# Mutating a nanobody against a Desulfuribacillus flagellar protein

The target is a flagellar protein from Desulfuribacillus, or possibly one domain of it: MSYDICSICGRFYAKDGQSYCGECRDKDKKEFNKLRTLVKQRPGILAFEASNQTGIPINTIMRYVKERRIYIAGDGKDSGKIYFRDTLPEDSRKRRWTND

The starting nanobody, numbered sequentially like the target: QVQLQESGGGLVQAGGSLRLSCAASGRTDGIREMGWFRQAPGKEREFVAAVDFITDTTYYADSVKGRFTISRDNAKNTVFLQMNSLKPEDTAVYYCAGSARVRTRGGSRWELYWGKGTQVTVSS

Predicted starting complex, target first:
């Protein structure tokens, strides 16, 4: 049995093809669902206010962007707004989530 | 390509006041939110206050609401944090943070910028 290093906490865990250990996966799932619930209730909420309301560290929210789990709009009236893949704007086919 | 420079930290007695400043320089045209986070020893960095640069809406953590006021200089990309009625639990390193859209070759991306931090110590 080989082991990986958890990209969140740095602990070793049994290799299963995932980037996080089981404990960090559970914590991340709870935090992400908290963010999803908040954004559904307040669709225009911005990242700093979302961090404020949920207690999720702002760096974690930005990690979700890098992992392509959320999208932060770059242009127009919606600039700075948070979307999930299933809530992308109507013109979302022209916008690709960036991993930059 | 945004640099954030804090100033105004220090030592103060409980009940006292301090005013923090943060000046943004470089490519500042894409800044959407700017504000303050703080980190006490052994704790995670937490949100304090921010201003939305488009709507001028301000937001505050519950723990500072009524005591802290964030404002900005409309002519410059500078925000201020007026901290009144300070408590020992406000002791932390205060970091200026900015969320900005940055142009790239293939479009744009959102970047989070941090200052180096300024120490605030509130003695009882």
């Amino acid at each position: 049995m080989s082991y990986d290093i958890c990209s969140i906490c740095g602990r070793f865990y049994a290799k299963d093809g995932q980037s996080y250990c089981g404990e960090c996966r559970d914590k991340d799932k709870k935090e992400f669902n908290k963010l999803r619930t908040l954004v559904k209730q307040r669709p225009g909420i911005l990242a700093f206010e979302a961090s404020n309301q949920t207690g999720i560290p702002i760096n974690t929210i930005m990690r979700y962007v890098k992992e392509r789990r959320i999208y932060i709009a770059g242009d127009g009236k919606d600039s700075g707004k948070i979307y999930f893949r299933d809530t992308l704007p109507e013109d979302s086919r022209k916008r690709r989530w960036t991993n930059d | 390509q945004v640099q954030l420079q804090e100033s105004g930290g220090g030592l103060v007695q409980a009940g006292g006041s301090l005013r923090l400043s943060c000046a943004a320089s470089g490519r500042t045209d894409g800044i959407r939110e700017m504000g303050w986070f703080r980190q006490a020893p052994g704790k995670e960095r937490e949100f304090v206050a921010a201003v939305d640069f488009i709507t001028d809406t301000t937001y505050y953590a519950d723990s500072v609401k009524g005591r802290f006021t964030i404002s900005r200089d409309n002519a410059k990309n500078t925000v201020f944090l007026q901290m009144n009625s300070l408590k020992p639990e406000d002791t932390a390193v205060y970091y200026c943070a900015g969320s900005a859209r940055v142009r790239t070759r293939g479009g744009s991306r959102w970047e989070l910028y941090w200052g180096k931090g300024t120490q605030v110590t509130v003695s009882s």

Nothing here has been tested in an assay, so all structures and effects on binding are computed predictions.

## G98R

With G98R in the binder's CDR3, predicted binding is essentially unchanged. The glycine only grazes the target's F48, while the arginine, in a different pose, grazes the target's F12. Neither makes a substantial contact, and the starting design remains the baseline.

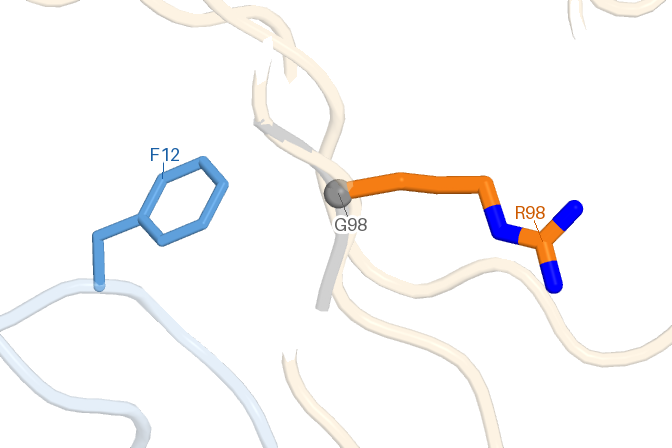
G98R near target F12, with the old binder laid onto the new pose; the old side chain is gray, the new one orange and target residues blue. These views use one predicted model apiece and draw its polar contacts as dashes; only those that persist from model to model count as bonds in the text.

## T104D

T104D, also in CDR3, is expected to leave affinity about the same. The pose differs, but neither threonine nor aspartate keeps a contact with the target, so the added charge has no evident partner. The baseline stays.

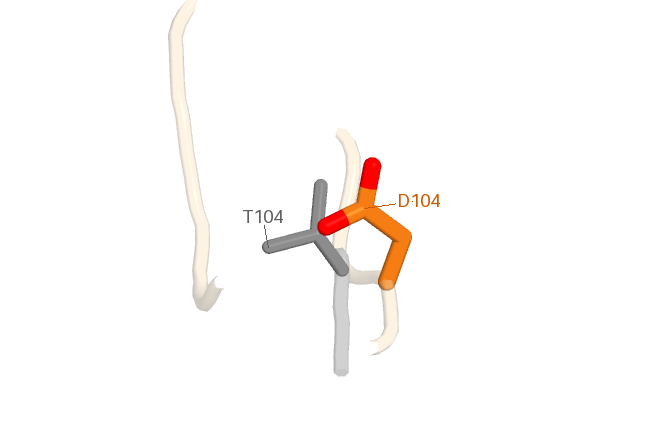
T104D, with the old binder laid onto the new pose and no target residue close enough to draw.

## E33P

The CDR1 mutation E33P is expected to reduce affinity. The binder's E33 rests against the target's L46 and F48 and hydrogen-bonds to the backbone of A47 and F48, where a helix begins. Backbone NH groups at the start of a helix are natural partners for a carboxylate. Proline cannot supply one, which may be why the variant has no reliable pose. It is dropped.

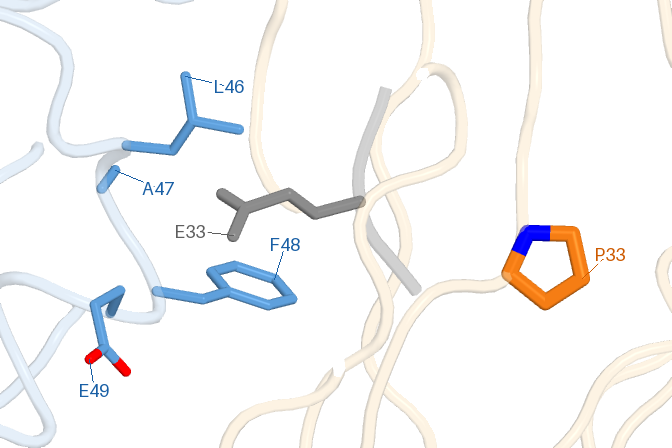
E33P laid onto the earlier pose, with target L46, A47, F48 and E49.

## E33I

With E33I, the modelled interaction gets much weaker. Isoleucine could in principle lie against the target's L46 and F48, but its side chain cannot hydrogen-bond, and no dependable pose emerges. Nonpolar contact alone seems insufficient here, and E33 stays.

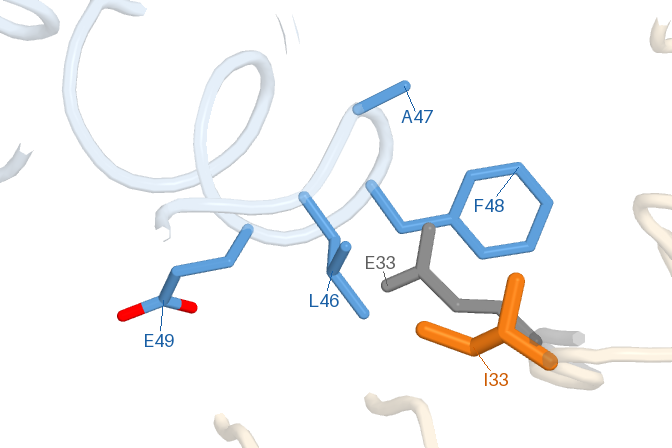
E33I laid onto the earlier pose, with target L46, A47, F48 and E49.

## S108T

The CDR3 variant S108T is expected to be a stronger binder. Serine brushes the target's G74 and T98; threonine brushes these and D75, while the binder's R101 loses its salt bridge to D75. These contacts do not readily explain the gain, although a branched side chain might steady the loop. This variant becomes the baseline.

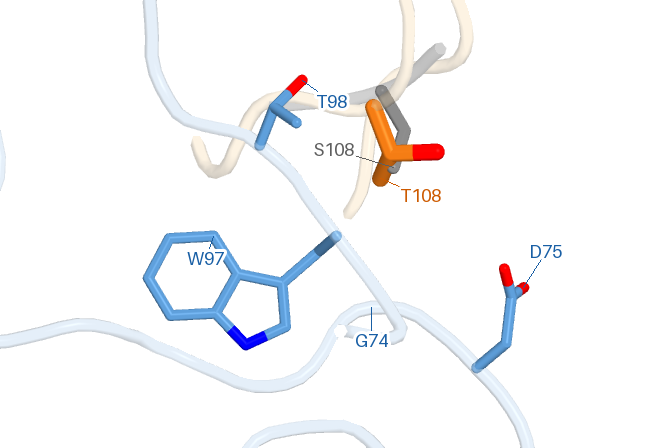
S108T with target G74, D75, W97 and T98.

## R109E

Reversing a CDR3 charge with R109E leaves predicted binding about where it was. Arginine lies against the target's D100, whereas glutamate finds no lasting partner and the pose shifts. The D100 contact appears dispensable, and the mutation is not kept.

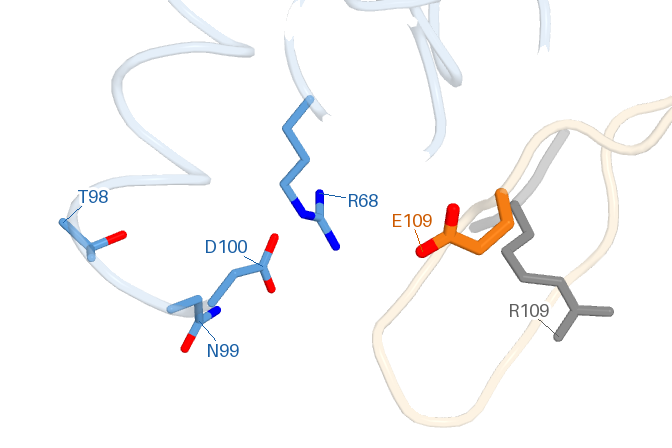
R109E with target R68, T98, N99 and D100.

## L112Y

L112Y makes the modelled interface deteriorate sharply. The leucine, in CDR3, fits against a hydrophobic patch formed by the target's F48, I58 and M62. Tyrosine is larger and has a polar tip, so it probably cannot occupy the same space, and the variant cannot be placed with confidence. L112 is retained.

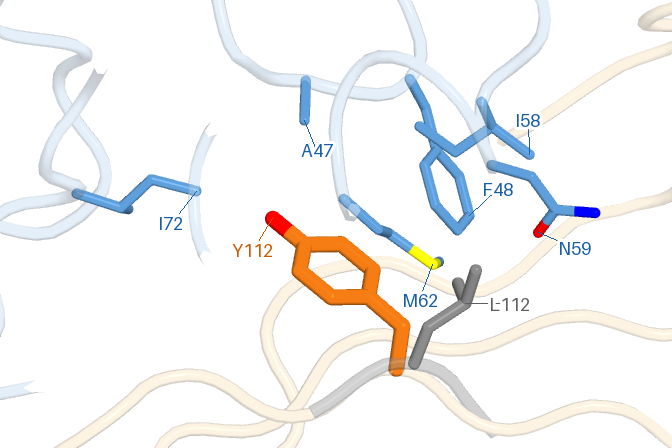
L112Y with target A47, F48, I58, N59, M62 and I72.

## R101L

R101L, in CDR3, is expected to enhance affinity. The arginine, now without its salt bridge, simply leans on the target's G74. Leucine keeps that contact and adds the target's S79, while the binder's W110 gains contacts with the target's A47 and M62. A compact nonpolar side chain may let CDR3 settle more closely. The baseline now carries S108T and R101L.

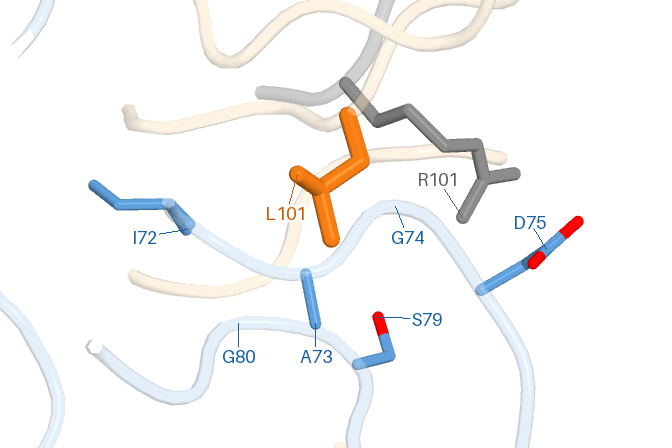
R101L with target I72, A73, G74, D75, S79 and G80.

## R32Y, A97D, R103K and R109S

Together, R32Y, A97D, R103K and R109S are expected to reduce affinity greatly. In the baseline, R32 of CDR1 contacts the target's L46 and hydrogen-bonds to the backbone of S79. In CDR3, A97 sits against the target's F48, while R103 and R109 touch little or nothing.

The variant has no trustworthy pose and is discarded. Losing R32's hydrogen bond or putting a charge against F48 could each be costly, but their effects cannot be separated.

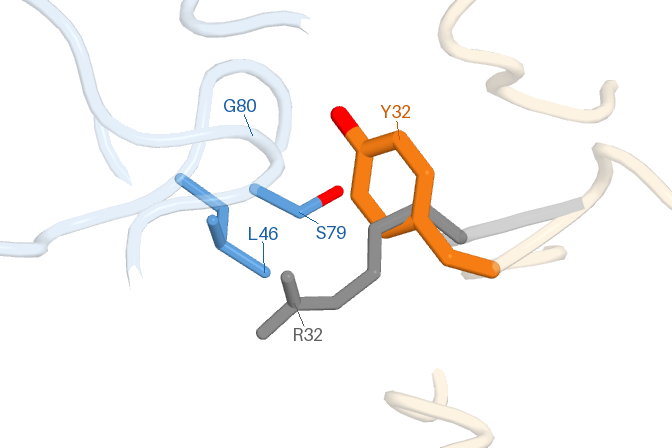
R32Y laid onto the earlier pose, with target L46, S79 and G80.

## R109E on the R101L baseline

In this background, R109E gives no appreciable change in predicted binding. The arginine now just skims the target's N99, and glutamate forms a salt bridge with the target's R68. An exposed ion pair often yields little because both charges already interact well with water, which may apply here. The baseline keeps R109.

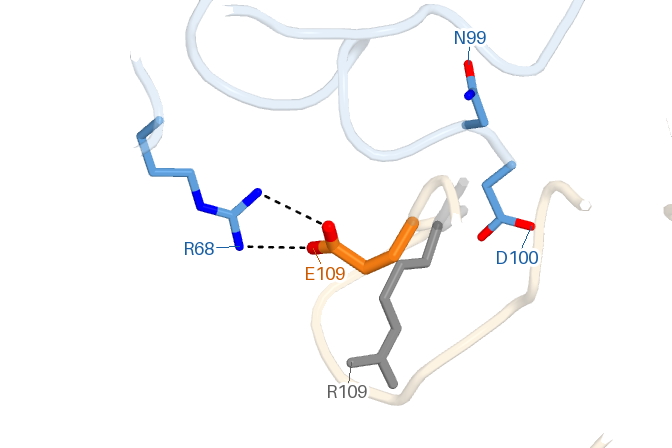
R109E with target R68, N99 and D100.

## E33Y, D52E, Y59F and L101M

The variant combining E33Y, D52E, Y59F and L101M is expected to be a far weaker binder. All the replaced residues contact the target: E33 at L46 and F48, the CDR2 residues D52 and Y59 at L46 and E49 respectively, and L101 at G74 and S79. No convincing pose is found. Loss of E33's hydrogen bond to the F48 backbone is a plausible cause, though this variant does not isolate it. The baseline is unchanged.

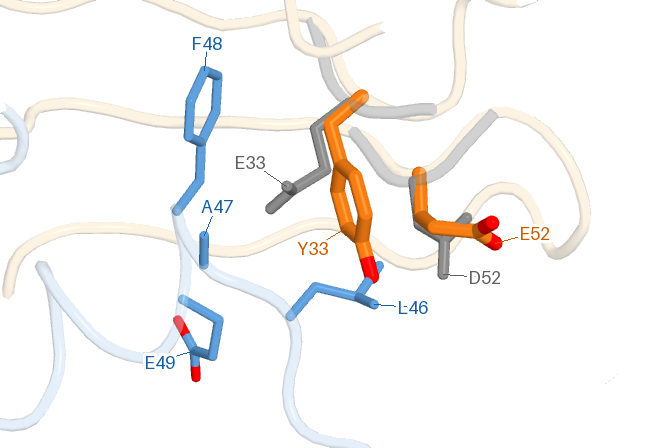
E33Y and D52E laid onto the earlier pose, with target L46, A47, F48 and E49.

## A50F

With A50F in CDR2, the modelled interaction is about as strong as before. Alanine touches the target's F48, and phenylalanine reaches L46 and E49 as well. However, the binder's F47 loses contact with the target's F48, and the backbone of its Y60 loses a hydrogen bond to the target's N52. The gains and losses seem to cancel, and A50 stays.

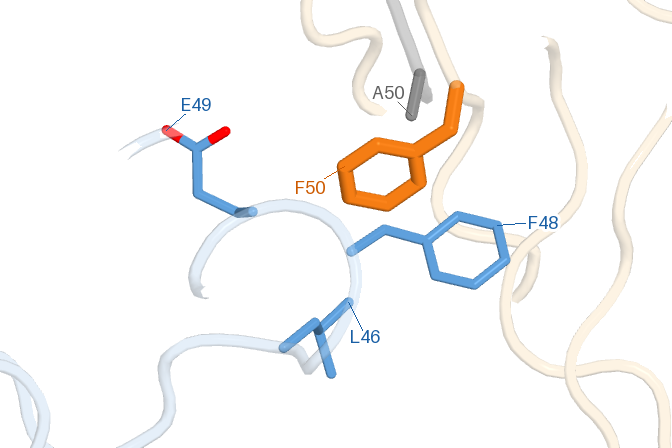
A50F with target L46, F48 and E49.

## G35Q

Predicted binding is greatly reduced by G35Q in CDR1. The glycine makes only glancing contact with the target's F48, but having no side chain may be what leaves room for that ring. Glutamine would probably crowd it, and the variant lacks a reliable pose. G35 is kept.

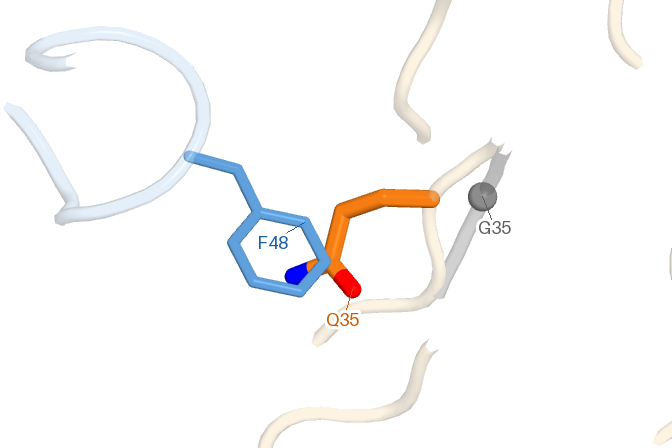
G35Q laid onto the earlier pose, with target F48.

## E33T

The modelled interface deteriorates badly with E33T. Threonine can hydrogen-bond, but it is uncharged and probably too short to reach the target's F48 backbone as glutamate does. No pose can be assigned with confidence, suggesting that polarity alone is not enough. The baseline stands.

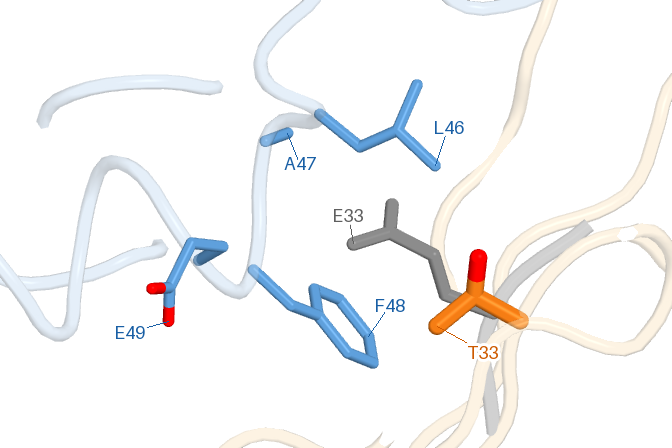
E33T laid onto the earlier pose, with target L46, A47, F48 and E49.

## E33Y, F53W, T57S and T108S

Combining E33Y, F53W, T57S and the reversion T108S is expected to reduce affinity sharply. The binder adopts another pose, with Y33 against the target's G10, R11 and F12 instead of L46 and F48. Positions 53 and 57, in CDR2, have no steady contact before or after, and position 108 loses its contact with the target's G74. The change at 33 is a likely contributor, but it is not isolated here. None of these mutations is adopted.

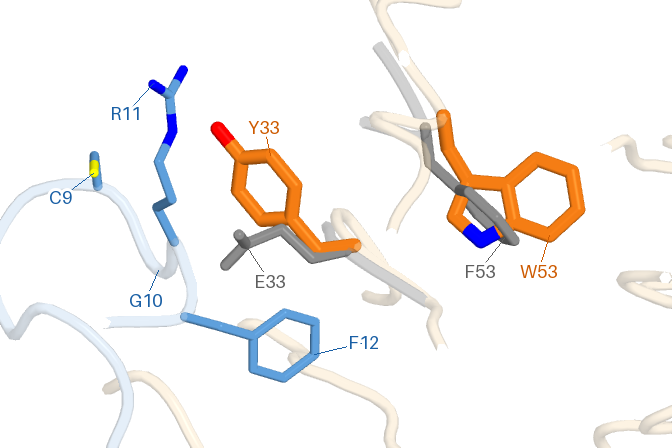
E33Y and F53W, with the old binder laid onto the new pose and target C9, G10, R11 and F12 drawn.

## Y59V

Y59V, in CDR2, makes the modelled interaction weaker. Both side chains contact the target's E49, so the partner is the same. Tyrosine's broad ring may cover that helix surface better than the short valine can. Y59 remains.

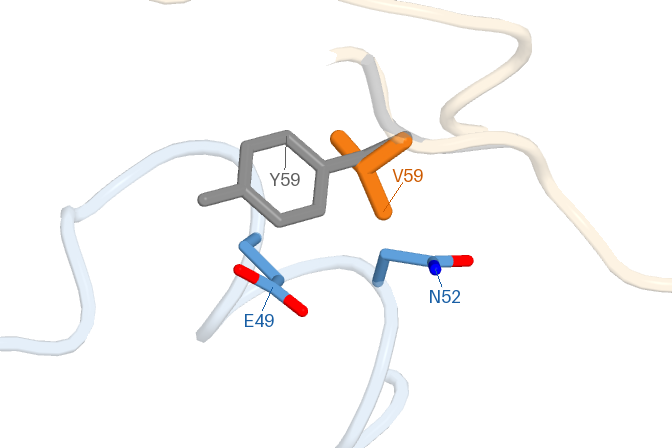
Y59V with target E49 and N52.

## E33Y

On its own, E33Y is expected to give a much weaker binder. The hydrogen bond to the target's F48 backbone disappears, and the tyrosine again lies against the target's G10, R11 and F12 in a different pose. This mutation is thus sufficient for a large predicted loss, and could account for both combinations that contain it. The baseline keeps E33.

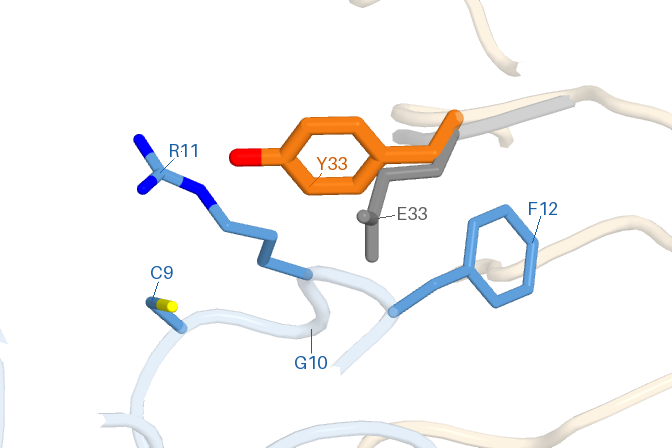
E33Y, with the old binder laid onto the new pose and target C9, G10, R11 and F12 drawn.

## F53W, T104I, G106L and W110L

With F53W in CDR2 and T104I, G106L and W110L in CDR3, predicted binding is improved. Positions 53 and 106 stay without steady contacts, and I104 lightly touches the target's D100. L110 keeps tryptophan's contacts with the target's M62 and I72 but gives up A47. Meanwhile, the binder's E33 gains a hydrogen bond to the backbone of the target's E49.

The smaller residue at 110 might let the binder seat more closely, but no single mutation can be credited. All four are carried forward.

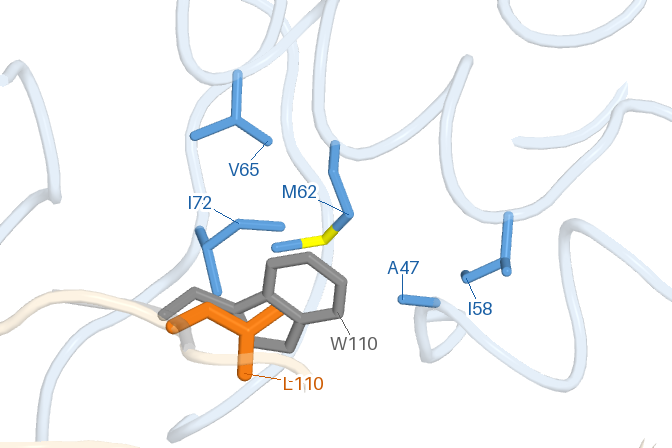
W110L with target A47, I58, M62, V65 and I72.

## The resulting design

This last variant is the best overall, carrying F53W, R101L, T104I, G106L, S108T and W110L: QVQLQESGGGLVQAGGSLRLSCAASGRTDGIREMGWFRQAPGKEREFVAAVDWITDTTYYADSVKGRFTISRDNAKNTVFLQMNSLKPEDTAVYYCAGSALVRIRLGTRLELYWGKGTQVTVSS

It is expected to be a much stronger binder than the starting design, although its modelled interface is only moderately confident.

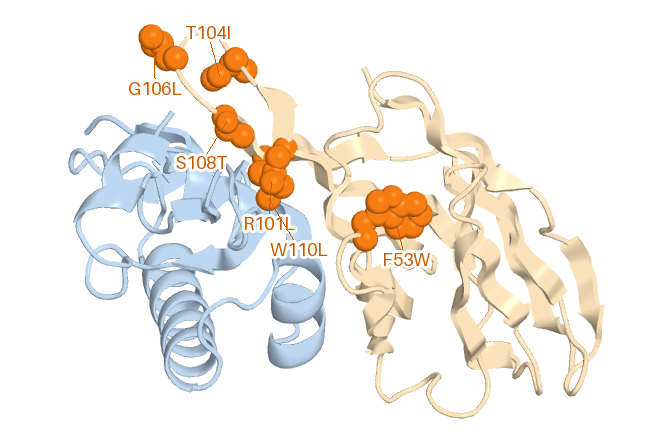
The whole final complex, with the target pale blue, the binder pale orange and side chains that differ from the start as orange spheres.

## What this target wants from a binder

The predictions favor a binder built around the target's F48. Binder residues F37, F47, A50, A97, S99 and L112 surround that ring, while G35 probably leaves it room. Leucine suits position 112, where the target's I58 and M62 extend the hydrophobic patch, and the binder's W114 also covers I58.

The clearest polar preference is glutamate at binder position 33, which in the final model hydrogen-bonds to the backbone of the target's A47, F48 and E49. Nearby, the binder's R32 bonds to the target's S79 backbone, and tyrosine is favored over valine at position 59, against the target's E49. In CDR3, the predictions favor leucine at 101 and threonine at 108, beside the target's G74, S79 and G80, and accommodate leucine at 110 against its M62 and I72.

The changes to avoid, by these predictions, are replacing E33, whether with proline, isoleucine, threonine or tyrosine, and crowding the target's F48 with glutamine at binder position 35 or tyrosine at 112. Extra bulk at position 50 and a salt bridge from 109 bring no expected gain.